A minibinder for the Mrr-like N-terminal domain protein of Paenibacillus thiaminolyticus

A phenylalanine on a methionine-rich helix is the landmark of this largely hydrophobic site. The target is the restriction system Mrr-like N-terminal domain-containing protein of Paenibacillus thiaminolyticus, possibly a single domain of it, and the binder is a 65-residue protein with four helices. All structures and effects on binding are computed, so they are presumably fair estimates but are not measurements.

Target sequence: MGSMLKLPSNEVTAGMLVMMLYFLKNGLPSKDAYQKLADRLGLSAAQRNARMHRDQRLHWENRVQQAVRLLRDLGYLQPYVPGKNRGYWELSDEARALFDRIASVTA

Starting binder: LEKLLKVLRAVLKYLKENGFSDDWVSYLAKFIKFVELVGSPDAIRKYLKKNGLDIEEFKSFLKKN

Computed backbone of the complex, before any changes:
């Protein structure tokens, strides 16, 4: 009864998310992030719509939240602040500074 | 920094394995090189001059896709 569909790994999902957040310039509501990440990673409709059998959450949304946790543990996303940023994901100052150094060389 | 490079390299492998365009793969590979060199602006400038990479083209590609 395991998963019948293979999704991109936590690392792949995290890598695409961090790049997307930098190049879009702003943070992103979680609902938009699920859709944009699925688009950029080429997920099929079946991959996007498969549900986890216990809590009926979409398997893809759970994978993205695992990737968010990974990025937060690494210090690349703003930490969750209750009442302030529920459902909104944004690069940390450290991650933005890192990518800005790269951009400054190419300007 | 090493863990950022790990996730970016995983994306590159995924794109290659799933038949994404060669332009996207090439741009990401060059972007990963820039991340590797982020502590050395002179190394980045030399790499850009030698390889013609434009970070703004990469940004535009991500916005479209």
């Amino acid at each position: 009864m395991g998963s019948m569909l293979k999704l991109p790994s936590n690392e792949v999902t995290a890598g695409m998310l961090v790049m997307m957040l930098y190049f879009l310039k702003n943070g992103l509501p979680s609902k938009d992030a699920y859709q944009k990440l699925a688009d950029r990673l080429g997920l099929s409709a079946a991959q996007r719509n498969a549900r986890m059998h216990r809590d009926q959450r979409l398997h893809w949304e759970n994978r993205v939240q695992q990737a968010v946790r990974l990025l937060r543990d690494l210090g690349y996303l703003q930490p969750y602040v209750p009442g302030k940023n529920r459902g909104y994901w944004e690069l940390s100052d450290e991650a933005r500074a890192l990518f800005d150094r790269i951009a400054s060389v190419t300007a | 920094l090493e863990k950022l490079l790990k996730v970016l390299r995983a994306v590159l492998k995924y794109l290659k394995e799933n038949g994404f365009s060669d332009d996207w793969v090439s741009y990401l590979a060059k972007f990963i090189k820039f991340v590797e060199l982020v502590g050395s602006p002179d190394a980045i400038r030399k790499y850009l001059k030698k390889n013609g990479l434009d970070i703004e083209e990469f940004k535009s590609f991500l916005k479209k896709n």

That phenylalanine, target F23, meets binder helix 4. Binder helix 1 lies along target E11 to M19, while helices 2 and 3 reach the target's last helix around I102, V105 and T106. Each step makes a swap in the parent, meaning the best design so far, which at first is the starting binder.

Step 1. Taken alone, the F58→R variant may well bind the target far less tightly than the parent. Binder F58, on helix 4, rests against target F23, whereas the arginine variant cannot be placed on the target with confidence. The likely cost is trading a contact between aromatic rings for a charge in nonpolar surroundings. The parent keeps F58.

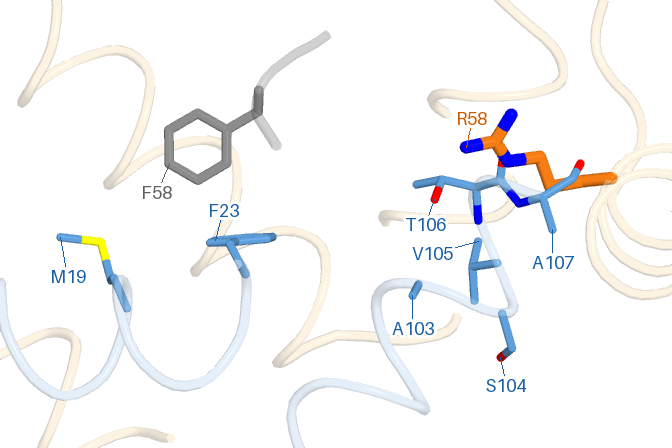
F58→R overlaid on the parent's pose, with the old side chain in gray, the new one in orange and target residues, including M19, F23 and T106, in blue. Dashes in these pictures mark polar contacts in a single prediction; the discussion ignores those that don't recur across predictions.

Step 2. For the I55→T variant, the predicted affinity declines sharply. Binder I55, also on helix 4, touches target T106, and with threonine no dependable binding arrangement emerges. Threonine branches like isoleucine but is smaller and carries a hydroxyl, which suggests that hydrophobic bulk matters here more than branching. The swap is dropped.

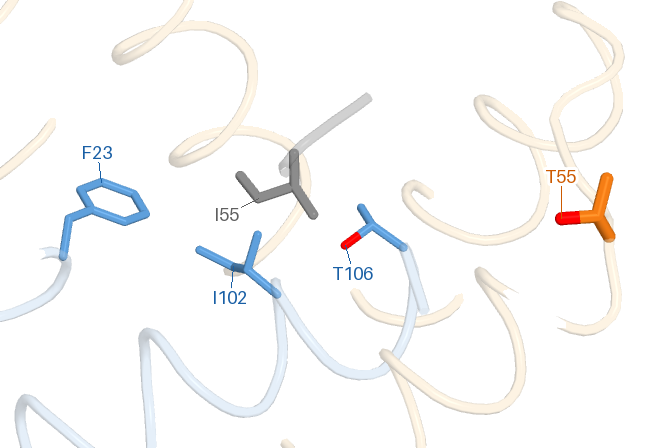
I55→T overlaid on the parent's pose, with target F23, I102 and T106.

Step 3. Y14→M: modelled binding deteriorates greatly versus the parent. Binder Y14, on helix 1, lies against target P8, V12 and L41 and hydrogen-bonds to the backbone of L41. The variant's position on the target is uncertain. Methionine is hydrophobic but has neither the flat ring nor the hydroxyl, and either loss could matter. Y14 stays.

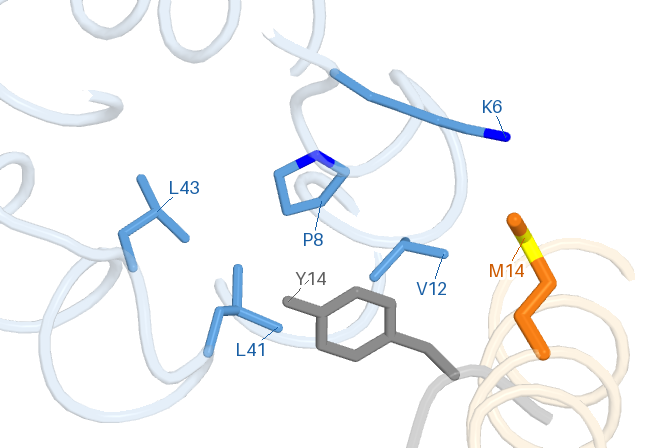
Y14→M overlaid on the parent's pose, near target P8, V12 and L41.

Step 4. Variant I55→S is predicted to behave as a severely compromised binder. The parent's contact between I55 and target T106 gives way to a complex too uncertain to interpret. Serine offers even less nonpolar surface than threonine, supporting the idea that small polar side chains leave this spot underfilled. The parent is unchanged.

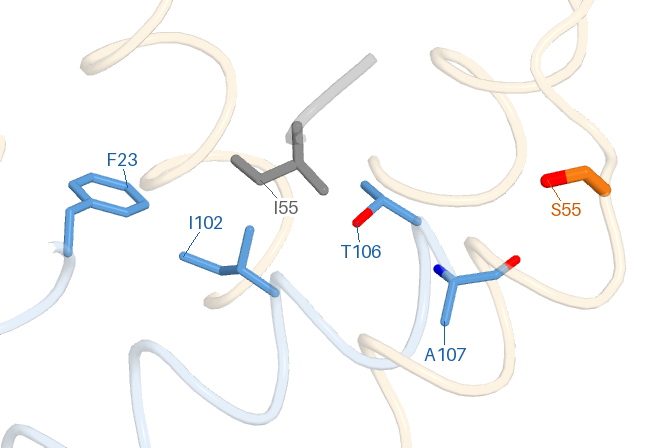
I55→S overlaid on the parent's pose, near target F23, I102 and T106.

Step 5. On its own, L4→S is expected to make binding much weaker than the parent's. Binder L4, early in helix 1, nestles among target Y76, L98 and F99, while the serine variant finds no reliable placement. Leucine suits such an aromatic and aliphatic patch, and serine is probably too short and polar to cover it. L4 is retained.

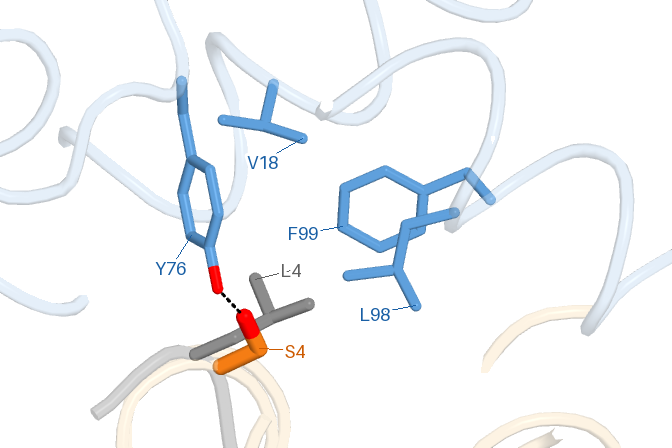
L4→S with target V18, Y76, L98 and F99.

Step 6. For the R45→Y variant, the computed affinity falls steeply. Binder R45, on helix 3, only grazes target V105, yet with tyrosine the binder has no well-defined position. So slight a contact does not explain so large a loss. Arginine may help the binder's own helix or surface charge, and it stays.

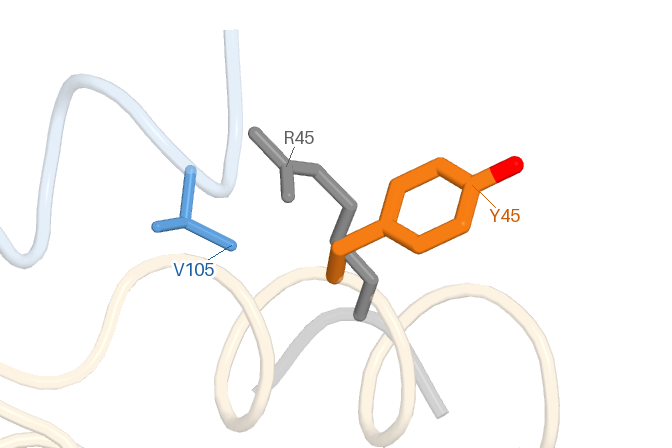
R45→Y overlaid on the parent's pose, beside target V105.

Step 7. Y14→L: predicted binding is far weaker than the parent's. Leucine cannot reproduce the tyrosine's hydrogen bond to the backbone of target L41, and it has less reach toward P8 and V12. No trustworthy complex results. Together with the methionine variant, this suggests that hydrophobicity alone is not enough at binder position 14. The swap is discarded.

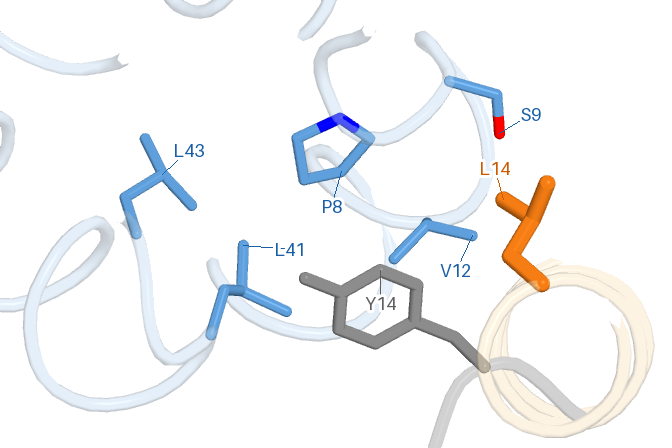
Y14→L overlaid on the parent's pose, near target P8, V12, L41 and L43.

Step 8. Variant L48→F is modelled as a compromised binder. Binder L48, on helix 3, sits against target T106, and the phenylalanine variant's contacts cannot be assigned with confidence. A rigid ring may need more room than there is where these helices meet. The parent remains as it is.

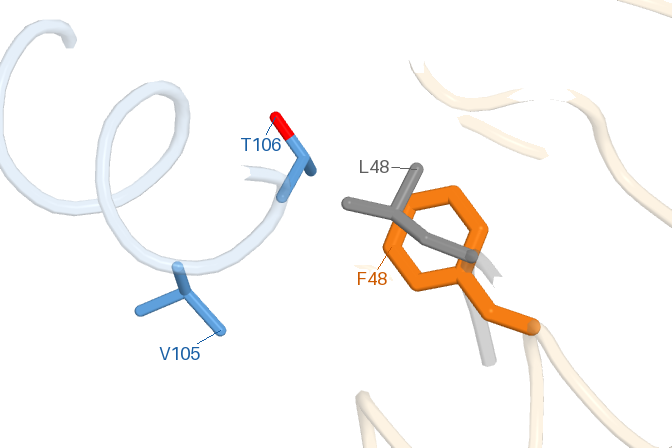
L48→F with target V105 and T106.

Step 9. Taken alone, the V11→M variant is expected to bind less tightly than the parent. Binder V11, on helix 1, fits against target V12, G15, M16 and M19, but the methionine variant has no convincing fit. Glycine lets a neighbouring helix come close, so a compact valine plausibly fills the hollow over G15 where a longer chain would hold the helices apart. V11 stays.

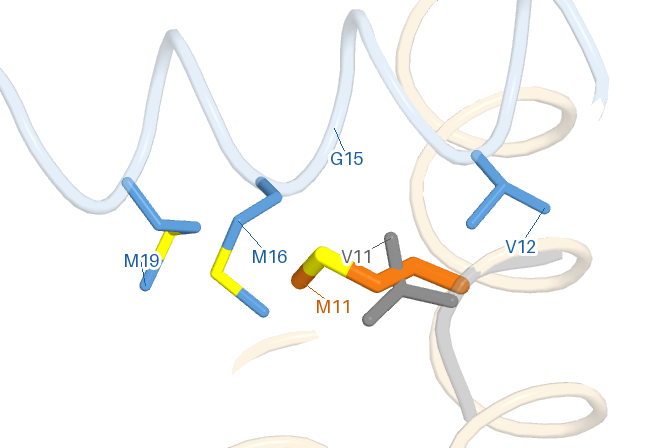
V11→M with target V12, G15, M16 and M19.

Step 10. For the L48→V variant, the predicted affinity improves. Valine merely brushes target T106, against which leucine rests. Elsewhere, binder F58 gains contact with target M19, and binder L4 loses target L98. Since phenylalanine fares poorly at position 48, a smaller side chain may let the surrounding helices settle more favorably. This variant becomes the parent.

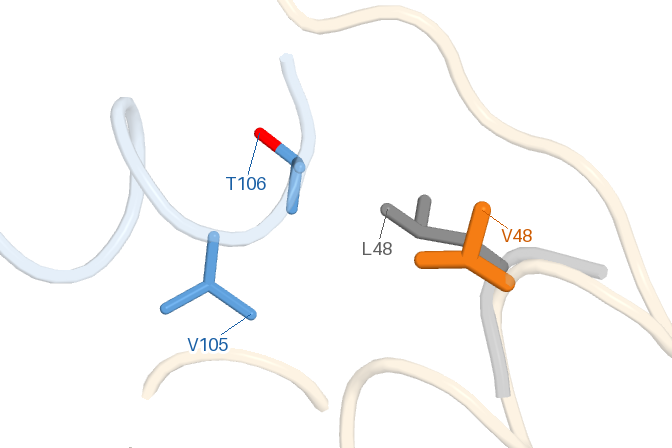
L48→V with target V105 and T106.

Step 11. F31→Y: computed binding deteriorates versus the parent. Binder F31, on helix 2, touches target F23 and F99 in this parent, while tyrosine touches F99 and I102. Binder L4 regains target L98, but binder F34, V38 and I55 lose target I102, L98 and F23, respectively. In this background, making room for the hydroxyl seems to disturb nearby packing. The swap is not kept.

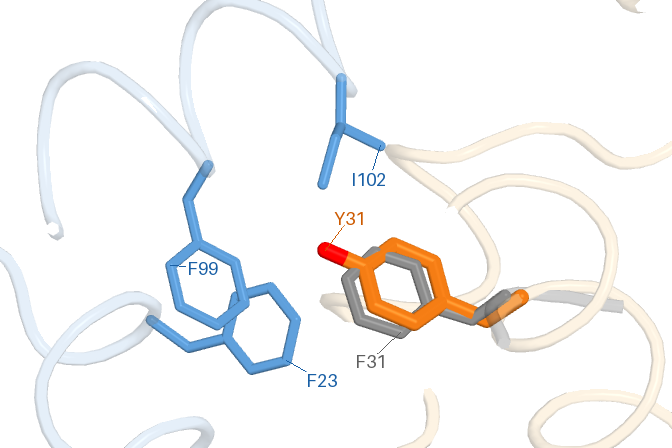
F31→Y with target F23, F99 and I102.

Step 12. Variant L62→F is predicted to behave as an improved binder. Binder L62, on helix 4, contacts target M19 and F23 and makes a backbone hydrogen bond to R40. Phenylalanine preserves these and also lies against target M16, M20, L24 and R40. Flexible methionines mould well around aromatic rings, so fuller coverage of this patch probably explains the gain. F62 joins V48 in the parent.

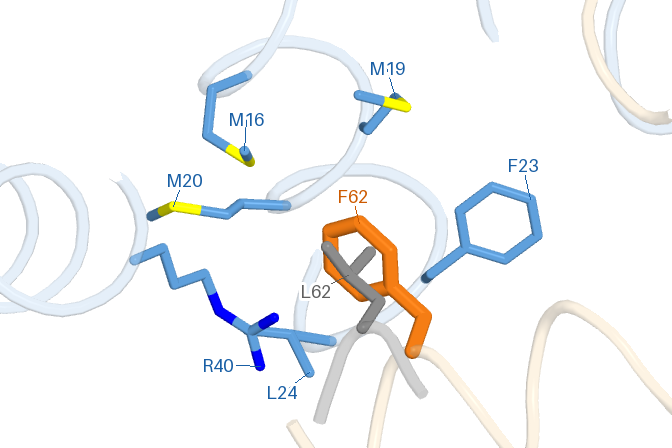
L62→F with target M16, M19, M20, F23, L24 and R40.

Step 13. By itself, V38→Y is expected to loosen binding relative to the parent. Binder V38, in the loop after helix 2, meets target L98, R101 and I102. Tyrosine keeps those partners and adds a hydrogen bond to R101, but binder F31 loses target M19, and binder F34 and I55 lose target I102. The new bond apparently does not repay the disrupted hydrophobic packing. V38 stays.

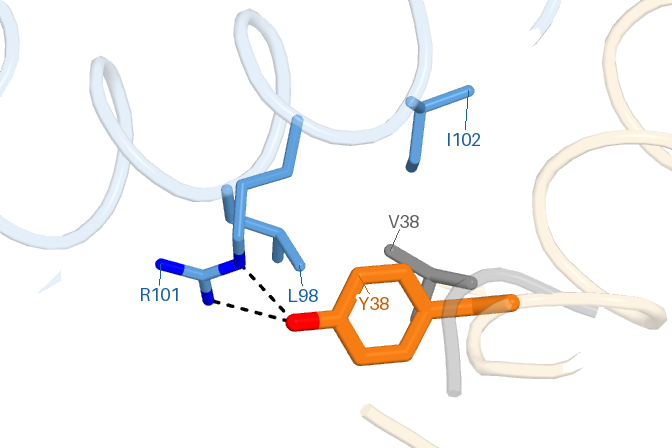
V38→Y with target L98, R101 and I102.

Step 14. For the F62→V variant, the modelled affinity declines. Valine retains only the contact with target F23 and the backbone hydrogen bond to R40, and binder F31 also loses target M19. That bond persists with leucine, phenylalanine and valine alike, so side-chain reach into the methionine patch is probably what separates them. The parent keeps F62.

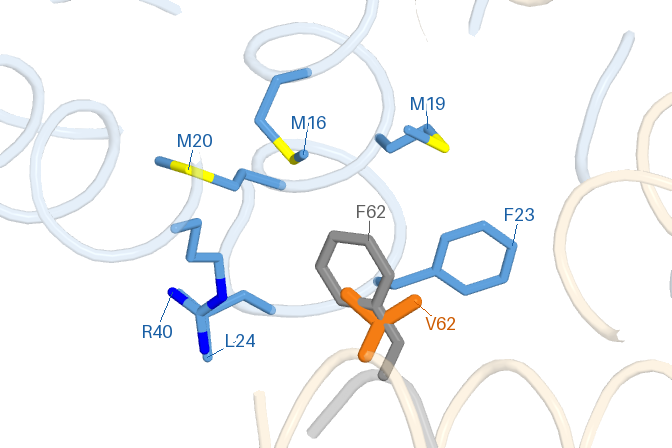
F62→V with target M16, M19, M20, F23, L24 and R40.

Step 15. I55→W: predicted binding holds about steady versus the parent. Binder I55 now contacts target F23, I102 and A103, as does tryptophan. Binder K64 gains a backbone hydrogen bond to target R40, while binder L1, P41 and F62 lose target L98, V105 and L24, respectively. The position appears to tolerate extra hydrophobic bulk much better than small polar residues. With no clear benefit, the swap is left out.

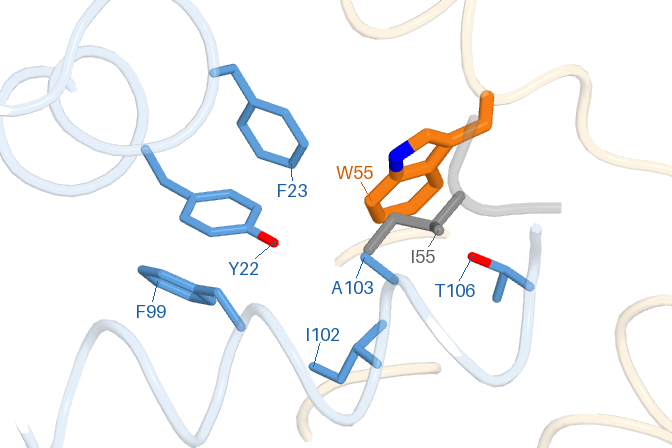
I55→W with target Y22, F23, F99, I102, A103 and T106.

Step 16. Variant L53→F is modelled as a greatly improved binder. Binder L53, in the loop between helices 3 and 4, has no lasting contact with the target, and phenylalanine only skims T106. Binder L4 exchanges target F99 for L98, F31 gains target I102, and K64 forms a backbone hydrogen bond to target R40. Binder L1 and P41 lose their packing against target L98 and V105. The direct contact hardly explains the gain, so the ring may act by bracing the binder's own helices. F53 is carried forward.

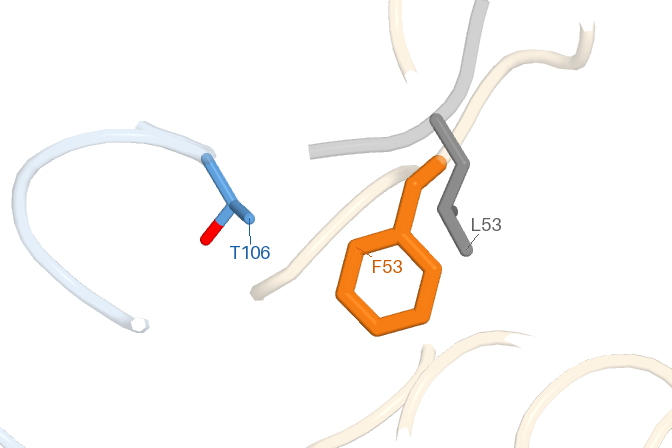
L53→F with target T106.

Step 17. Made in this newer parent, the F31→Y variant may well bind about as tightly as the parent, by prediction. Tyrosine keeps the phenylalanine's contacts with target F23, F99 and I102 but loses M19, and binder L1 loses a backbone hydrogen bond to target Y76. Unlike in step 11, the ring stays against F23, suggesting that the hydroxyl's cost depends on the surrounding packing. The parent retains F31.

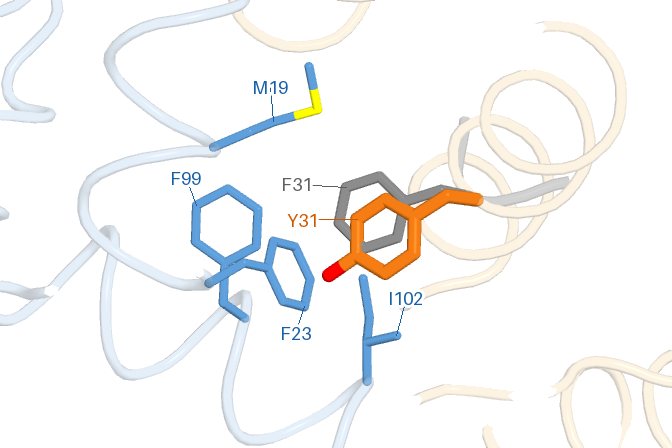
F31→Y with target M19, F23, F99 and I102.

The best design overall is the starting binder with L48→V + L53→F + L62→F. It is predicted to bind far better than the start, and its interface is modelled with confidence.

Final binder: LEKLLKVLRAVLKYLKENGFSDDWVSYLAKFIKFVELVGSPDAIRKYVKKNGFDIEEFKSFFKKN

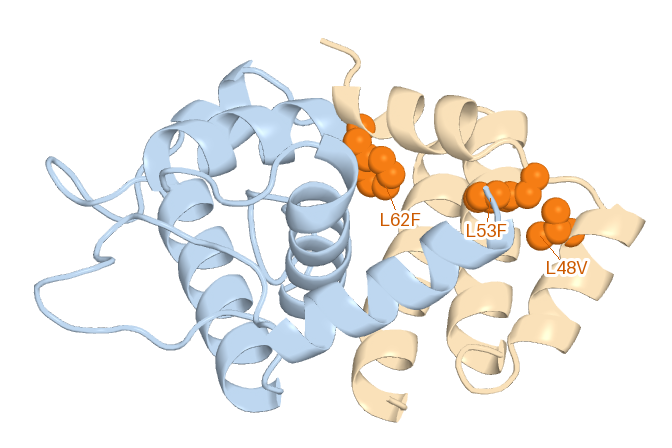
The whole final complex, with the target in pale blue, the binder in pale orange and the side chains that differ from the start as orange spheres.

For this target, the predictions favor a broad hydrophobic face with side chains sized to each patch. On binder helix 1, that means leucine at 4 against target Y76 and L98, compact valine at 11 over target G15, and tyrosine at 14 bonded to the backbone of target L41. On helix 4, they favor phenylalanines at 58 and 62 around target F23 and its neighbouring methionines, with a substantial hydrophobic residue at 55. Binder F31 links that patch to target F99 and I102, and tyrosine there is at best neutral.

At the margins, the predictions prefer valine at binder positions 38 and 48, arginine at 45 and phenylalanine at 53, even though some of these scarcely meet the target. They disfavor small polar residues at 4 and 55, arginine at 58, leucine or methionine at 14, tyrosine at 45, a short side chain at 62, and added bulk at 11, 38 or 48.